Designing a minibinder against SqdX

A tryptophan with a histidine beside it marks an arginine-rich surface of the target, the SqdX protein from an unclassified Faecalibacterium. The binder is an 81-residue miniprotein. All structures and outcomes here are computed, with no affinity measurement behind them.

Target sequence: MTVEDRQKCRAALWHWKLIERQTDPRNLSWAQALRRTAAYYERRDPIRAGILKERYRRHRTEEQVLEELHIGRTTYQKANTDLMSTLAVYAAQEGAL

Starting binder: MIKIKVSDGDRDKLVDIIVEALLKFYKQEGISLSIAELFLFYFNSDGEVVIAFDFDEPISEEREERLKKIVEETLRERLGQ

Structure prediction before any mutation:
């Protein structure tokens, strides 16, 4: 995953609720990729699902997310990398990347 | 970067209000909604929403002021004041 692709995935995560409200075809592809990412973790991984909710949908600061989920920074950083990698795979499949 | 005082309340509602305000701003300004031109926003410990450029392309002071006005107006409309 390139630096550029990682930046796009981070931007898509941050703007998830905006992307959901758009009808532009490119944003529809990102919305689907985000939905698939969330669905993948929803029943499998409460830490990664929790980051999606608290960080990216509720826009809490990183420190607030660490406290809410009772995790350390290393765990948080690894989980974020995993989220962006999974999103990148789905975004490529949807044609957004 | 703009900072606007918000009531301490339902976070999900506040996020929805800011998203609504940003969509109004994009339509008003004729800004294409691309990933590279989206604003970051978050809620700080001082009871403020902070809205900032993500990176490389600062907006003009006039555009910042219009954004601030739309956000304040949308908050007022949706929070019943």
């Amino acid at each position: 995953m390139t630096v550029e692709d990682r930046q796009k995935c981070r931007a898509a995560l941050w703007h998830w609720k905006l992307i959901e409200r758009q009808t532009d075809p490119r944003n529809l592809s990102w919305a689907q990729a985000l939905r698939r990412t969330a669905a993948y973790y929803e029943r499998r991984d409460p830490i990664r699902a929790g980051i999606l909710k608290e960080r990216y949908r509720r826009h809490r600061t990183e420190e607030q997310v660490l406290e809410e989920l009772h995790i350390g920074r290393t765990t948080y950083q690894k989980a974020n990398t995993d989220l962006m990698s999974t999103l990148a795979v789905y975004a490529a499949q949807e044609g957004a990347l | 970067m703009i900072k606007i005082k918000v009531s301490d309340g339902d976070r999900d509602k506040l996020v929805d209000i800011i998203v609504e305000a940003l969509l109004k701003f994009y339509k008003q300004e004729g800004i294409s909604l691309s990933i590279a031109e989206l604003f970051l926003f978050y809620f700080n410990s001082d009871g403020e929403v902070v809205i900032a450029f993500d990176f490389d392309e600062p907006i003009s002071e006039e555009r910042e002021e219009r954004l601030k006005k739309i956000v304040e107006e949308t908050l007022r409309e949706r929070l019943g004041q």

Each step makes substitutions in the parent sequence, the best binder so far, and is judged against it.

Step 1. L33T/L38S/F39M/F41Y gives a large predicted loss. In the parent sequence, Leu33, Leu38 and Phe41 rest against target Gln22, His15 and His59, respectively. The variant cannot be placed reliably. Trading two leucines for small polar residues may remove needed packing, but the four effects cannot be separated.

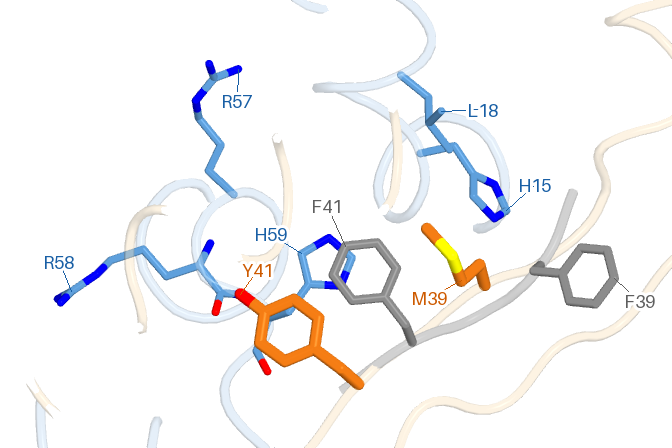
F41Y and F39M on the parent's pose near target His15 and His59, with old side chains gray, new ones orange and target residues blue. Throughout, dashed lines are the polar contacts of just the one model drawn; the text goes by what most predictions agree on, which may be fewer bonds.

Step 2. F39Y/Y42S brings a predicted loss. Binder Phe39 hydrogen-bonds to target His15 through the backbone, while binder Tyr42 only grazes target His59 and Thr61. With no dependable pose for the variant, the cause remains open.

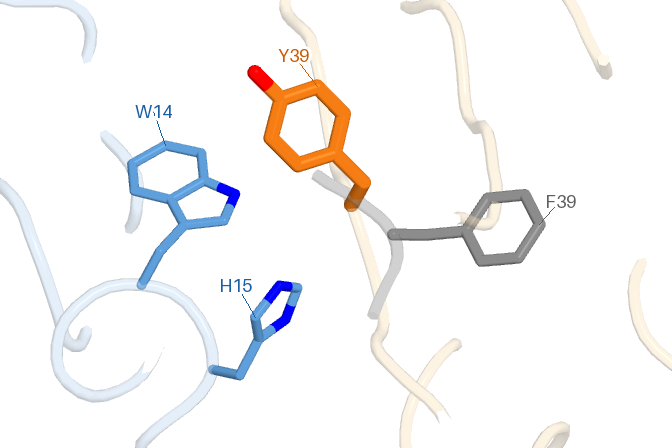
F39Y beside target Trp14 and His15.

Step 3. L33W/A36Y/L38Y/L40M yields a predicted gain and is carried forward. Binder position 33 gives up a backbone hydrogen bond to target Asn27 but now reaches Leu18 as well as Gln22. The new Tyr36 meets target Lys8, while Tyr38 and Met40 preserve packing against target His15 and Trp14. Larger side chains plausibly bury more surface, though no single substitution can take the credit.

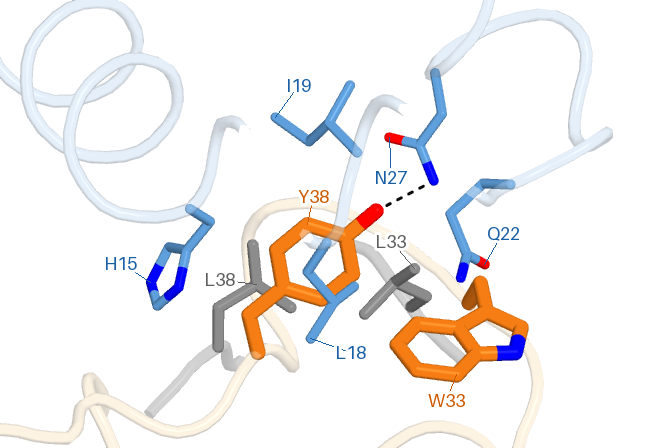
L33W and L38Y near target His15, Leu18 and Gln22.

Step 4. With I35A/Y38V comes a large predicted loss. Binder Ile35 lies against target Ile19 and Trp30, and binder Tyr38 against target His15. Shortening both probably strips away that packing, and no convincing bound arrangement emerges.

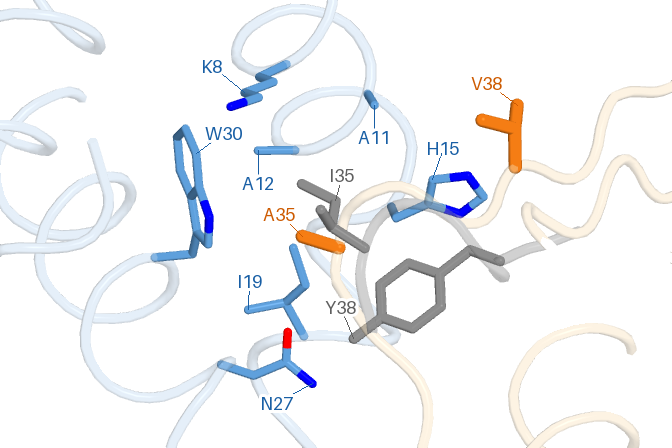
I35A and Y38V near target His15, Ile19 and Trp30.

Step 5. E37I/F39E/F41D/F43Y is a predicted gain, and all four substitutions stay. Binder Ile37 adds packing and a backbone hydrogen bond with target His15, and binder Glu39 hydrogen-bonds to target His59. Position 41 loses its hold on His59, and the binder's first helix sheds some packing. Acidic residues may suit this basic surface, although neither new one forms a salt bridge in this model.

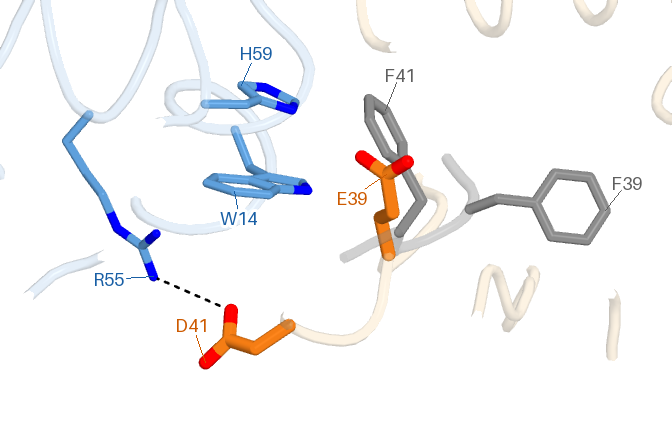
F41D and F39E, with the old binder laid onto the new pose, near target Trp14, Arg55 and His59.

Step 6. L22P causes a large predicted loss. Binder Leu22 touches target Leu18 from the first helix. Proline lacks the backbone hydrogen-bond donor a helix needs, so it probably distorts this segment, and the variant finds no reliable pose.

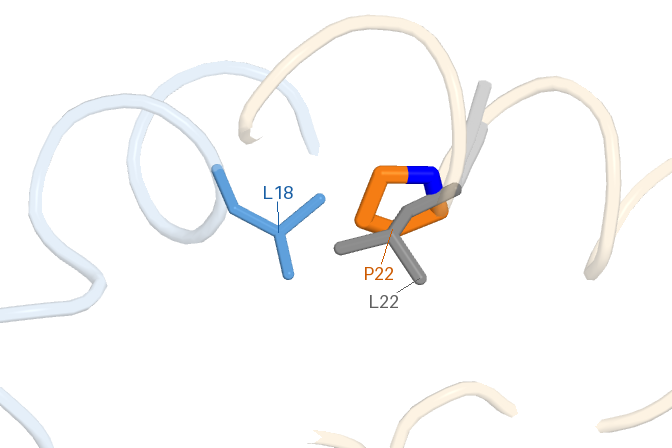
L22P on the parent's pose, beside target Leu18.

Step 7. R78N leaves the prediction essentially unchanged and is not kept. Neither side chain engages the target from the binder's second helix. A new contact between binder Tyr38 and target Leu18 brings no evident advantage.

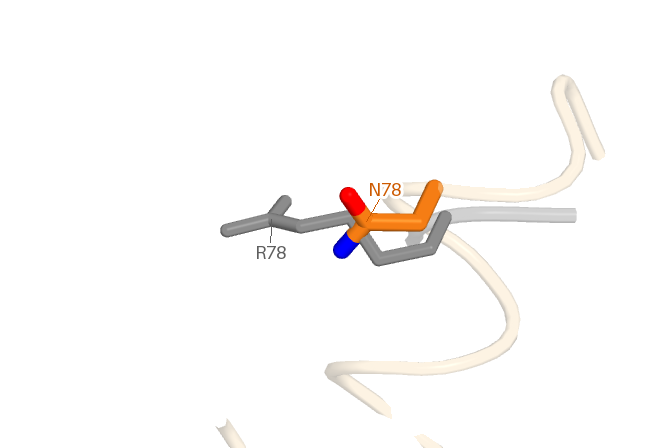
R78N, with no target residue near enough to draw.

Step 8. For Y36I the result is a predicted loss. In the current parent sequence, loop residue Tyr36 both presses against target Trp30 and hydrogen-bonds to it. Isoleucine, with neither ring nor hydroxyl, makes no lasting contact, which likely explains the decline.

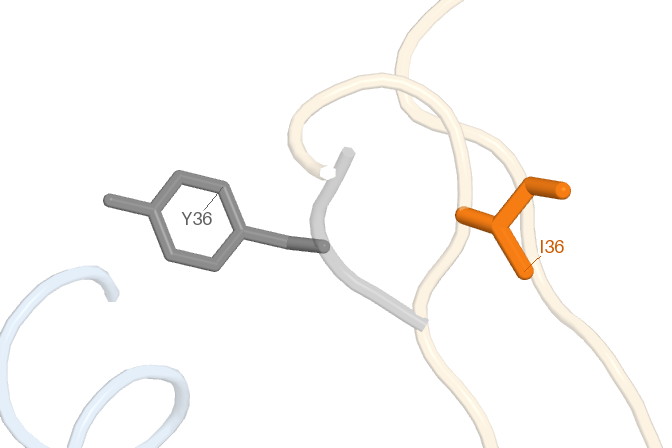
Y36I, with the old binder laid onto the new pose and no target residue close enough to show.

Step 9. S34M/Y42F produces a predicted gain and becomes the parent sequence. Binder position 34 exchanges a hydrogen bond to target Asn27 for packing against Arg26. Binder Phe42, unlike the tyrosine it replaces, lies against target His59 and pairs with it backbone to backbone. The pose shifts, adding a salt bridge from binder Asp16 to target Arg21 and breaking some other contacts, so the benefit may come from the rearrangement as a whole.

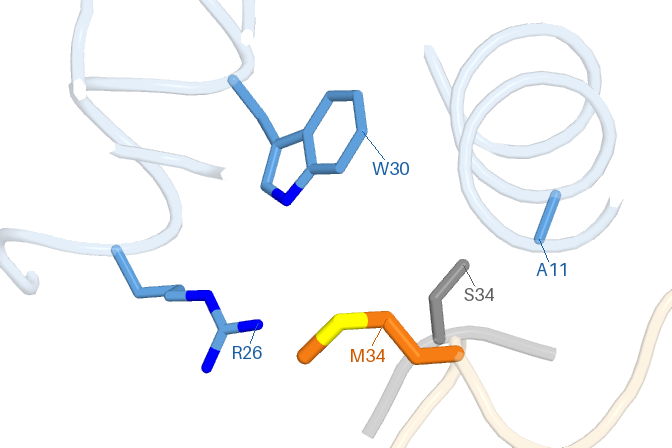
S34M, with the old binder laid onto the new pose, near target Ala11, Arg26 and Trp30.

Step 10. E20D/Y26W/W33Y/E39S leads to a large predicted loss. The parent's Trp33 nestles among target Ala11, Ala12, His15, Leu18, Ile19 and Trp30, whereas tyrosine, in a shifted pose, reaches only Arg26 and Trp30. Binder Trp26 loses the hydrogen bond Tyr26 makes to target His15, and binder Ser39 cannot keep the salt bridges to target Arg10 and Arg55. A new bridge from binder Asp20 to target Arg21 apparently falls well short of compensating.

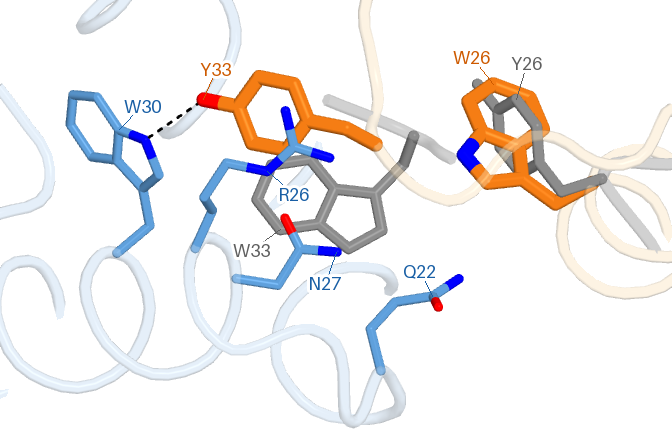
W33Y and Y26W, with the old binder laid onto the new pose, near target Gln22, Arg26 and Trp30.

Step 11. E39W registers a predicted loss. The tryptophan finds packing against target His15, Leu18 and His59, but the pose moves and the salt bridges to target Arg10 and Arg55 disappear. This single substitution suggests that charge pairing is worth more here than added bulk.

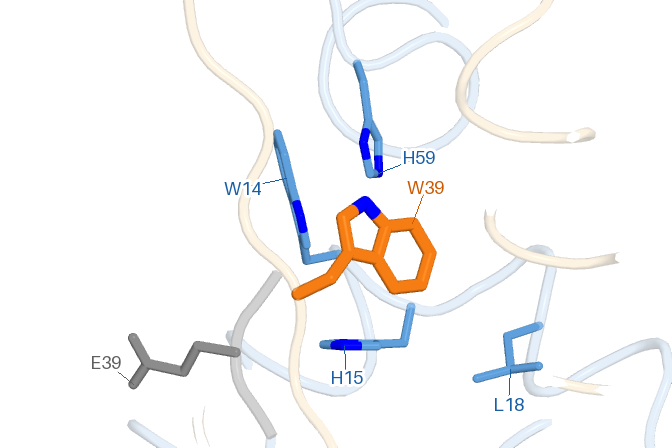
E39W, with the old binder laid onto the new pose, among target Trp14, His15, Leu18 and His59.

Step 12. E62G delivers a predicted gain and is retained. This position in the binder's second helix has no stable target contact before or after. Elsewhere, binder Tyr38 gains a hydrogen bond to the backbone of target Trp14, while binder Asp16 releases target Arg21. The contacts do not clearly explain the gain.

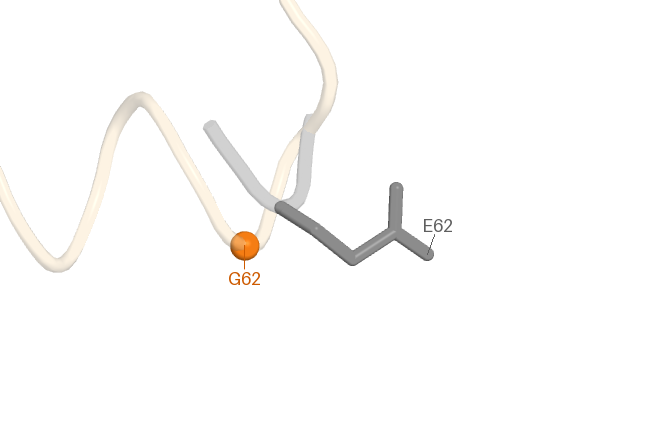
E62G, with no target residue within drawing range.

Step 13. W33V/D41F/F42Y/Y43F ends in a large predicted loss. The pose shifts and all four positions disengage. The binder loses the extensive packing of Trp33, the salt bridge from Asp41 to target Arg55, and the contacts of Phe42 and Tyr43 with target His59 and Thr61. Any of these could contribute.

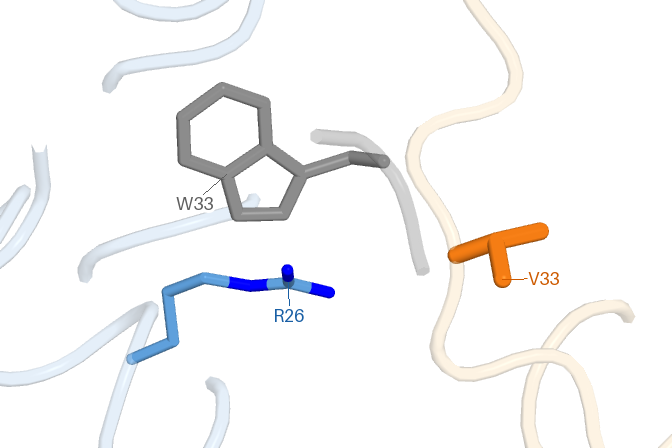
W33V, with the old binder laid onto the new pose, near target Arg26.

Step 14. I4V incurs a large predicted loss. Neither residue, in the binder's first strand, holds a target contact. Yet binder Trp33 withdraws from target Ala11, Ala12 and His15, while binder Met34 moves against target His15 and Ile19. Removing one methyl group may alter the internal packing that positions this loop.

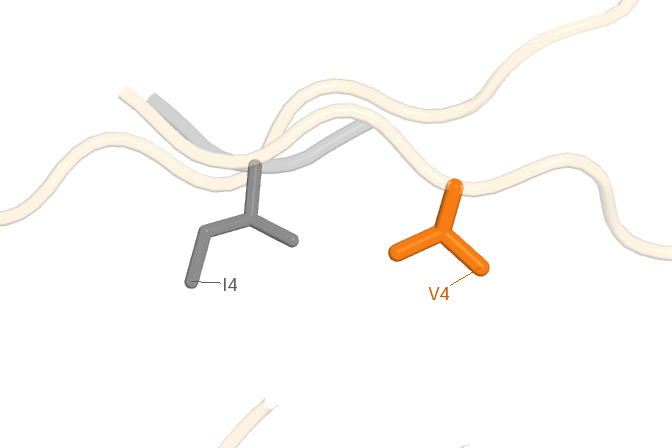
I4V, with the old binder laid onto the new pose and no target residue near enough to appear.

Step 15. M40E/D41F gives a large predicted loss. The salt bridge to target Arg55 passes from binder position 41 to 40, and packing against target His59 passes the other way. Binder Met40's backbone hydrogen bond to His59 is lost, as are binder Tyr26's contacts with target His15. The order of acidic and nonpolar residues along the strand seems to matter.

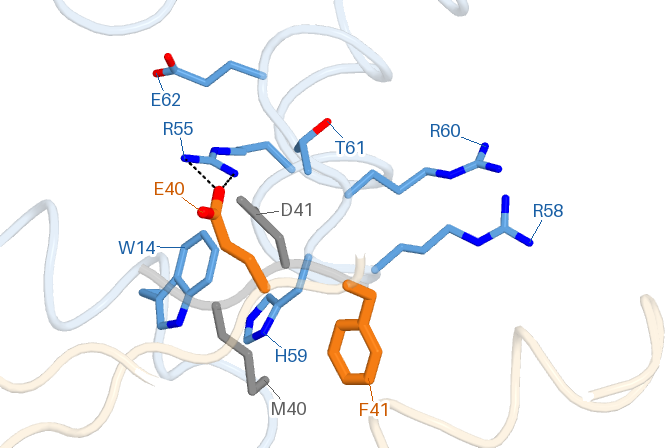
D41F and M40E near target Trp14, Arg55, His59 and Thr61.

Step 16. V71I brings a predicted gain and is kept. Neither residue has a persistent target contact, and binder Tyr38 loses its hydrogen bond to the backbone of target Trp14. The interface offers no explanation, though isoleucine might fill space better around the binder's second helix.

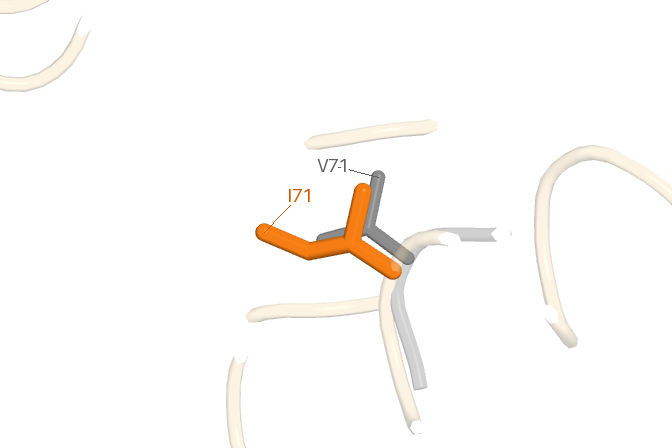
V71I, with no target residue close enough to draw.

The best design combines steps 3, 5, 9, 12 and 16. It shows a large predicted gain over the start and has a confidently modelled interface.

Final binder: MIKIKVSDGDRDKLVDIIVEALLKFYKQEGISWMIYIYEMDFYNSDGEVVIAFDFDEPISEGREERLKKIIEETLRERLGQ

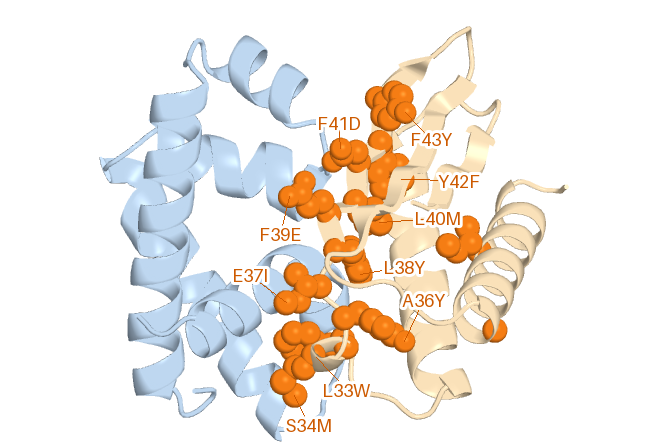
The final complex, with the target pale blue, the binder pale orange and side chains that differ from the start as orange spheres.

What does this target want from a binder? The predictions favor tryptophan at binder position 33, filling the largely nonpolar patch around target Leu18, Ile19 and Trp30. They favor tyrosines at binder positions 26 and 38, which pack against and hydrogen-bond to target His15. Binder Val19 and Leu23 add hydrophobic cover for target Leu18.

Along the binder's second strand, the favored pattern alternates acidic and nonpolar side chains. Glu39 pairs with target Arg10 and Arg55, Asp41 pairs with target Arg55, and Met40 and Phe42 hold target His59. Binder Asp12, Asp16 and Asp56 meet further positive charges.

The predictions argue against shrinking the aromatic anchors, removing or reordering the strand's acids, and putting proline in the first helix. Binder positions away from the interface also deserve care, with Ile4, Gly62 and Ile71 each preferred over the alternative tried.